User: The target is the SH2 domain of the Caenorhabditis elegans phospholipase C gamma PLC-3: WFHGRCERDEAKKRILEHKEKGNGLFMIRDSNLFIGDFSLSILHDGKVHHVRIRSKIIDKEKKYYFMDNKVCDTLYELVSYYTRHYLTTAHFKMVLTIPC

The starting binder is a nanobody: QVQLQESGGGLVQPGSSLRLSCAASGFTFSDYDMHWVRQAPGKGPEWVSIIKYGDSEKNYATSVKGRFSISRDNPSKTLYLQMNSLRPEDSAVYYCARERPDDPFIEGGDILIMYRGQGTQVTVSS

Predicted structure:
């Protein structure tokens, strides 16, 4: 599911090429804003949504989260958690179902 | 509740400088990335700049890179935008903004869903 340096438009293109796999088809990619940050691109109802993965430093270690109520130690832990729990945004409510 | 108050706008001539300020309250300011966005008359909103929490990493829209400088003072909960070499096309209402947790898209119309204040008008005219 990790695509590294993949532009937002390229992420959309890759996901839409496999839209038959259904809602929750997703990838994680490098952020276009800051080196070392990440973004989620996810399919829901024919649209590709891009969600920023926020980060903060706790005890000299970088942590990752979408929402303040669930902060994870690693990007792998964040992805694993949301394969089992709904990610709820203003635009969709979905689990990460299928890696792209 | 998130509150943001922009100030420091005005009417200036081309080539002038202005510094905008944004007073923040209702959240732990130092924990959040902060943005400047602007909206010119008859146009959609345009993202201008971001400053990351905690480590002062910054980025800018291509149209302002090299002329504008974003900064923050976490103890005073204040965000700044230093605008140099102002051009008529920089005329807009400027908003400081904080991302919502649910979808802070970086481009275009998605920036309207950020928390923001009422804005400060910047007008660059001869």
């Amino acid at each position: 599911w990790f695509h590294g340096r993949c532009e937002r438009d390229e992420a959309k293109k890759r996901i839409l090429e496999h839209k038959e796999k259904g809602n929750g088809l997703f990838m994680i990619r490098d952020s276009n804003l800051f080196i070392g940050d990440f973004s989620l691109s996810i399919l829901h109802d024919g649209k590709v949504h891009h969600v920023r993965i926020r980060s903060k430093i706790i005890d000299k270690e970088k942590k990752y989260y979408f929402m303040d109520n669930k902060v994870c130690d690693t990007l792998y832990e964040l992805v694993s958690y949301y394969t089992r729990h709904y990610l709820t945004t203003a635009h969709f409510k979905m689990v990460l179902t299928i890696p792209c | 509740q998130v509150q943001l108050q922009e100030s420091g706008g005005g009417l200036v001539q081309p080539g002038s400088s202005l510094r905008l300020s944004c007073a923040a309250s209702g959240f732990t300011f130092s924990d959040y990335d902060m943005h400047w966005v602007r909206q010119a008359p008859g146009k959609g909103p345009e993202w201008v700049s971001i400053i990351k929490y905690g480590d002062s990493e910054k980025n800018y829209a291509t149209s302002v890179k090299g002329r504008f400088s974003i900064s923050r003072d976490n103890p005073s909960k204040t965000l700044y935008l230093q605008m140099n070499s102002l051009r008529p096309e920089d005329s807009a209402v400027y908003y400081c903004a904080r991302e919502r947790p649910d979808d802070p898209f970086i481009e275009g119309g998605d920036i309207l869903i950020m928390y923001r204040g009422q804005g400060t008008q910047v007008t660059v005219s001869s």

Where do they meet?

Reply: The nanobody's CDR2 and nearby framework rest against a target loop bearing Leu33 and Phe34, while acidic residues in CDR1 and CDR3 pair with target Arg52 on a strand. Numbering runs sequentially along each chain, with no antibody scheme. All structures and outcomes here are predictions rather than experimental results.

User: Is complex formation favoured or disfavoured by G109E?

Reply: Favoured, in the prediction. Binder Gly109, in CDR3, has no lasting contact, whereas glutamate forms a salt bridge with target Lys47 and a hydrogen bond to target His91. Having a side chain that reaches this patch probably helps. This variant becomes the incumbent, the best design so far, on which the next is built.

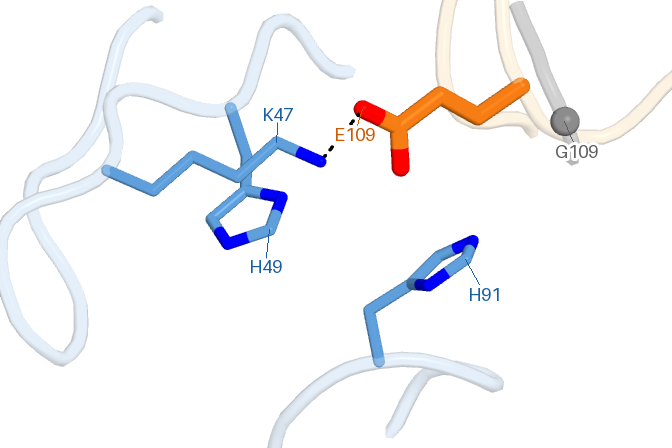
G109E near target Lys47, His49 and His91, with the old binder laid onto the new pose, the old side chain gray, the new one orange and target residues blue. Here and below, any dashes link polar atoms that lie close in one sampled model; the text counts only contacts that most of the models share.

User: Classify P104K with E107Q as affinity-enhancing, affinity-reducing or neutral.

Reply: Strongly affinity-reducing, as modelled. In the incumbent's CDR3, Pro104 nestles against target Met67, Leu87 and Thr89, and Glu107 forms salt bridges with target Arg8 and Arg29. The mutations put a charge in a largely nonpolar spot and remove one that complements the arginines. Either could be responsible, and the variant cannot be placed reliably on the target.

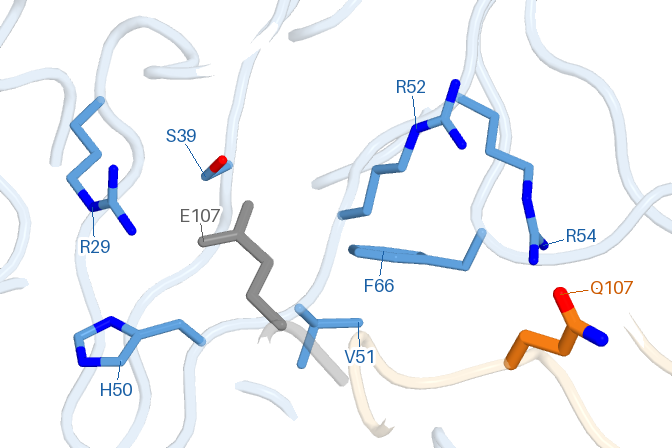
E107Q laid onto the earlier pose, near target Arg29, Ser39 and His50.

User: Should K58V with E107R be avoided?

Reply: Yes, predicted binding drops steeply, and again no dependable structure of the complex emerges. Binder Lys58 in CDR2 has no stable contact to lose, so suspicion falls on Arg107, which would bring a positive charge up to target Arg8 and Arg29. Neither mutation is tested alone, however.

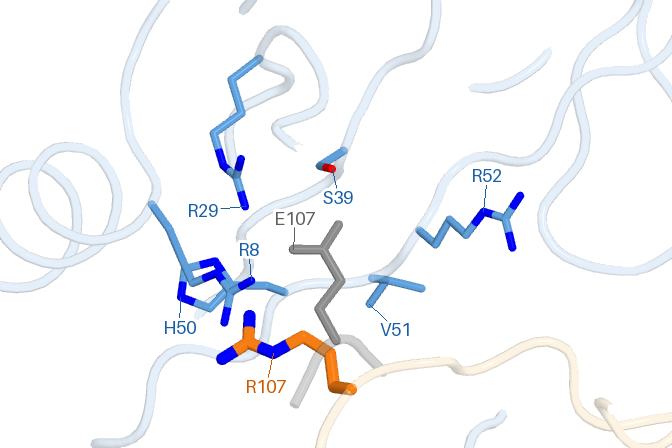
E107R laid onto the earlier pose, near target Arg8, Arg29 and Ser39.

User: How does D103I affect recognition of the target?

Reply: Recognition is predicted to improve. Both aspartate and isoleucine at this CDR3 position hydrogen-bond to target Arg54 through the backbone. The gains lie nearby: binder Pro104 meets target Phe66, the backbone of binder Glu107 bonds to target Arg8, and binder Asp110 bonds to target His91. Isoleucine may help the loop settle, and it joins G109E in the incumbent.

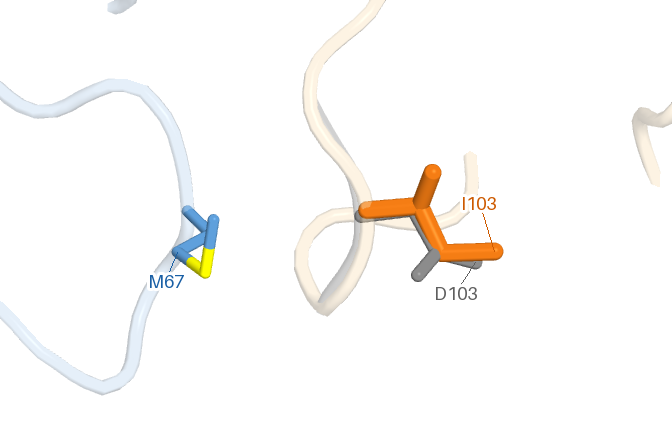
D103I beside target Met67.

User: Does K52Y favour or disfavour the complex?

Reply: It is computed to disfavour it. Binder Lys52, in CDR2, lies against target Phe34, pairs with target Asp37 and hydrogen-bonds to target Ser55. Tyrosine trades these for a hydrogen bond to target Arg52. Lysine's hydrocarbon stem and charged tip seem better suited to a spot with both an aromatic ring and an acid, so it stays.

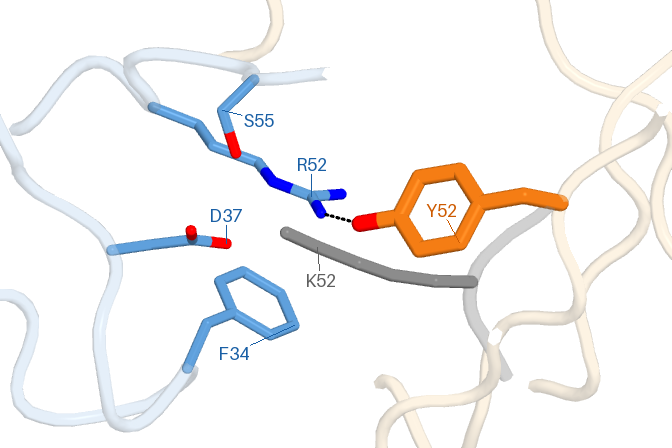
K52Y among target Phe34, Asp37, Arg52 and Ser55.

User: How would you classify D33G with D110Y?

Reply: Neutral for predicted affinity. The binder gives up the salt bridge from CDR1 Asp33 to target Arg52 and the hydrogen bond from CDR3 Asp110 to target His91, and its new tyrosine only grazes target Arg8 and Leu33. Packing on target Phe34 shifts from binder Lys52 and Glu57 to binder His35 and Trp47. Gains may offset losses, and the incumbent stands.

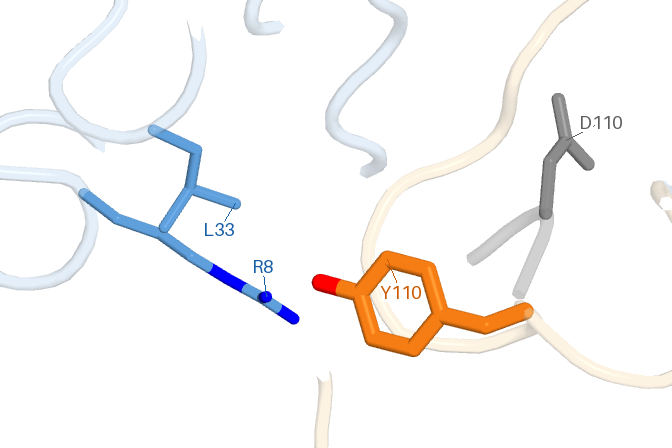
D110Y near target Arg8 and Leu33, with the old binder laid onto the new pose.

User: Is K52Y with I103V a pair to avoid or to keep?

Reply: To avoid, as modelled binding drops. Binder Tyr52 touches target Phe34 this time, but still lacks lysine's links to target Asp37 and Ser55. Binder Val103 keeps the backbone bond to target Arg54, while nearby CDR3 residues lose contact with target Phe66 and Phe92. Since K52Y already fares worse alone, valine's share is unclear.

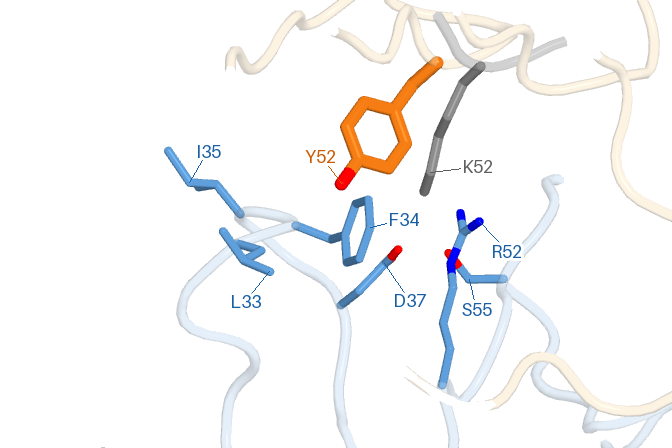
K52Y near target Phe34, Asp37 and Ser55.

User: What do G54D and E109L together do to recognition?

Reply: Predicted recognition improves greatly. Binder Leu109 rests on target His91 in place of glutamate's salt bridge with target Lys47, suggesting that nonpolar packing suits this patch. Binder position 54, in CDR2, has no persistent contact as glycine or aspartate. Elsewhere, the backbone of binder Asp31 gains a hydrogen bond to target Lys56, and binder Glu57 gains one to the backbone of target Ile35. The credit cannot be divided, and both mutations enter the incumbent.

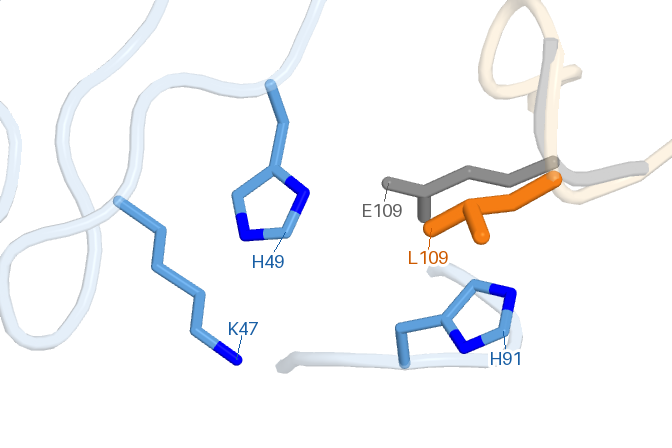
E109L beside target Lys47, His49 and His91.

User: Is complex formation favoured or disfavoured by Y53Q?

Reply: Disfavoured, by prediction. Binder Tyr53 in CDR2 lies along target Lys56 and hydrogen-bonds to the backbone of target Ile57. Glutamine merely brushes target Ser55 and Lys56, and the bond from binder Asp31 disappears too. Tyrosine probably supplies the surface and reach this strand needs, and is retained.

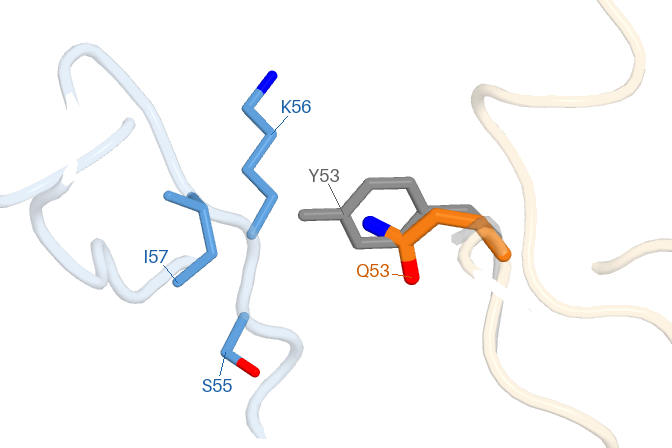
Y53Q beside target Ser55, Lys56 and Ile57.

User: Is P101Q affinity-enhancing, affinity-reducing or neutral?

Reply: Neutral, as computed. Proline and glutamine at this CDR3 position both touch target Asp68 and share a backbone hydrogen bond with it, which may explain the tolerance. Glutamine also reaches target Arg54, with no evident benefit, so the incumbent keeps Pro101.

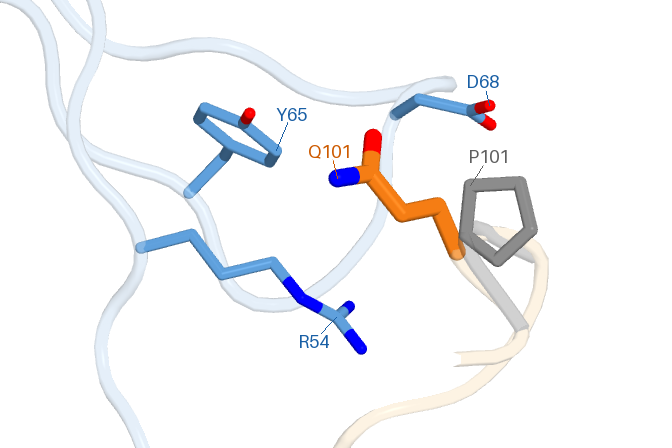
P101Q near target Arg54, Tyr65 and Asp68.

User: Should R100Y be avoided?

Reply: Yes, binding is expected to drop. This CDR3 residue keeps its backbone hydrogen bond to target Arg54, and binder Ile106 even gains contact with target Val51. The contacts do not explain the decline, and binder Arg100 stays.

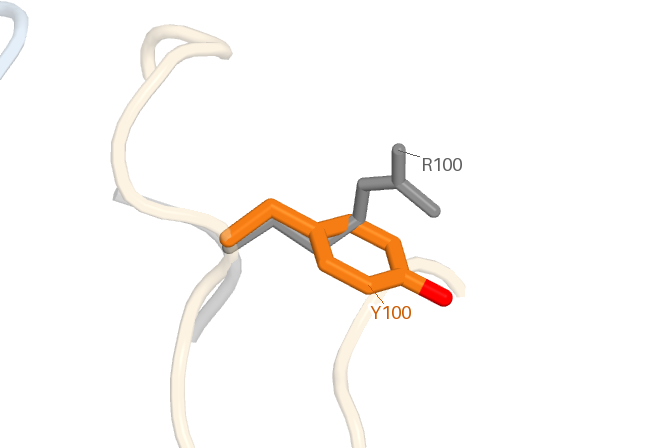
R100Y, with no target residue close enough to be drawn.

User: How well does the binder recognise the target with P104S?

Reply: Recognition suffers badly in the prediction. Binder Pro104 sits among target Phe66, Met67, Leu87, Thr88 and Thr89. Serine hydrogen-bonds to the backbone of target Thr88 but packs only against Phe66. Binder Ile103 also shifts from target Arg54 toward Thr89 and Ala90, and binder Leu109 loses target His91. Polar bonds apparently cannot replace proline's nonpolar, shape-fixing ring.

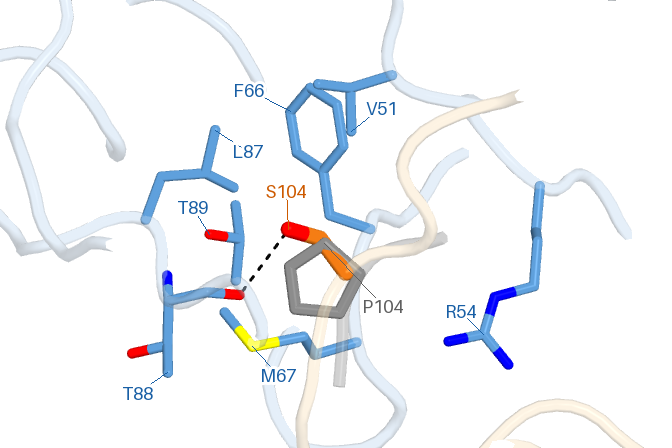
P104S among target Phe66, Met67, Leu87, Thr88 and Thr89.

User: Does D110I favour or disfavour complex formation?

Reply: It strongly disfavours it, as modelled. Binder Asp110 hydrogen-bonds to target His91, while isoleucine finds no regular partner, and CDR3 loses packing against target Phe66, Thr88 and Phe92. The earlier variant containing D110Y loses the same bond at no net cost, so the bond alone is an unlikely explanation. Isoleucine's branching near the backbone may disturb the loop.

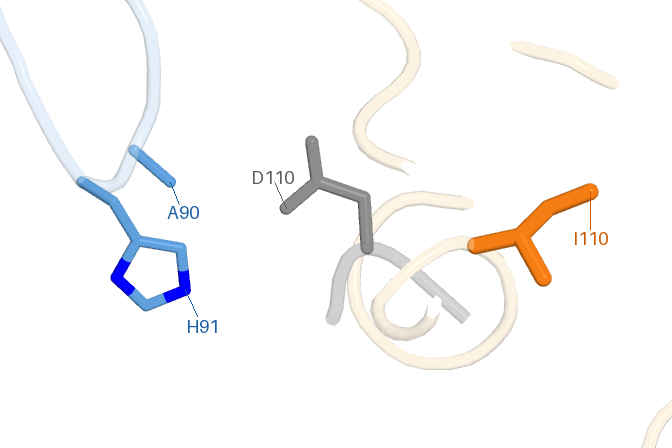
D110I beside target Ala90 and His91.

User: Classify the variant combining I103W and P104Y.

Reply: Sharply affinity-reducing, according to the prediction. Binder Tyr104 leaves proline's pocket for target His49 and His91, while binder Trp103 loses the bond to target Arg54 and only skims target His50, Val51 and Arg52. Binder Pro101 also parts from target Asp68. The two large rings together seem to displace the loop.

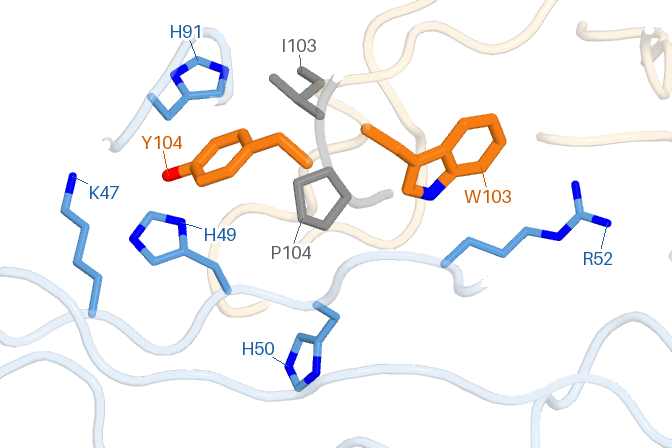
I103W and P104Y near target His49, His50, Arg52 and His91, with the old binder laid onto the new pose.

User: Should a designer avoid or adopt E99K with I106V?

Reply: Avoid it, since predicted binding falls a long way. In CDR3, Glu99 pairs with target Arg52 and Arg54. Lysine pairs with target Asp68 instead, but sits close to the like charge of Arg54. Shortening binder Ile106 to valine preserves contact with target Thr89 and His91 but loses Phe92. Both repulsion and reduced packing may contribute.

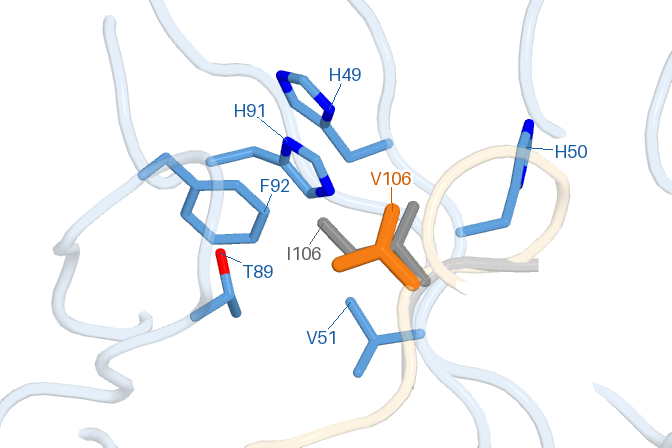
I106V near target Thr89, His91 and Phe92.

User: What is the effect of D31K with E99Y on recognition?

Reply: Modelled recognition suffers severely. Binder Lys31, in CDR1, lacks aspartate's backbone bond to target Lys56. Binder Tyr99 leans on target Arg54 and hydrogen-bonds to target Asp68, but forfeits the salt bridges. Removing acids near this basic strand is a plausible cause, though neither mutation is isolated.

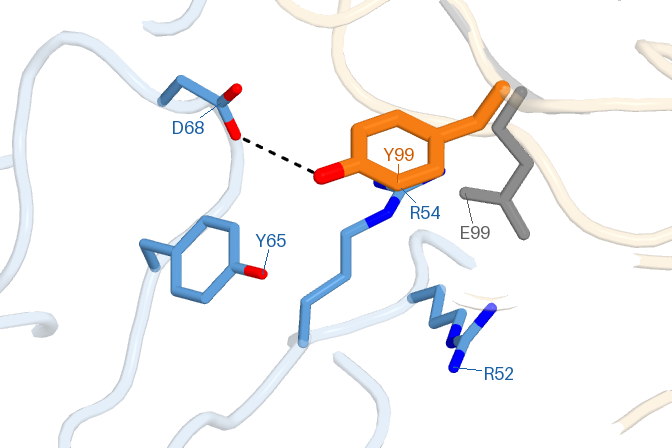
E99Y near target Arg52, Arg54 and Asp68.

User: Which design ranks highest overall?

Reply: The variant carrying G54D, D103I and G109L relative to the start, which it far surpasses in the predictions, with a confidently modelled interface. Its sequence is: QVQLQESGGGLVQPGSSLRLSCAASGFTFSDYDMHWVRQAPGKGPEWVSIIKYDDSEKNYATSVKGRFSISRDNPSKTLYLQMNSLRPEDSAVYYCARERPDIPFIEGLDILIMYRGQGTQVTVSS

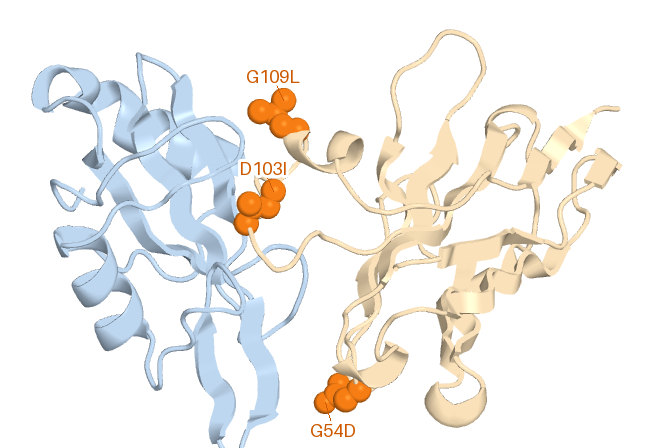
The final complex, with the target pale blue, the binder pale orange and the side chains changed by G54D, D103I and G109L as orange spheres.

User: What does this target want from a binder?

Reply: The predictions favour acids facing its arginines: binder Glu107 at target Arg8 and Arg29, and binder Glu99 at target Arg52 and Arg54, although that evidence comes from paired mutations. They also favour nonpolar side chains in CDR3, with Pro104 in the pocket around target Met67 and Leu87, Ile103 beside that proline, and binder Ile106 and Leu109 against target His91. In CDR2, they prefer Lys52 by target Phe34 and Asp37, and Tyr53 along target Lys56.

Binder position 101 tolerates glutamine, but Arg100 and Asp110 are best retained despite their modest contacts. The predictions argue against neutralising or reversing the two CDR3 glutamates, replacing binder Pro104 with a polar residue, or crowding binder positions 103 and 104 with large rings.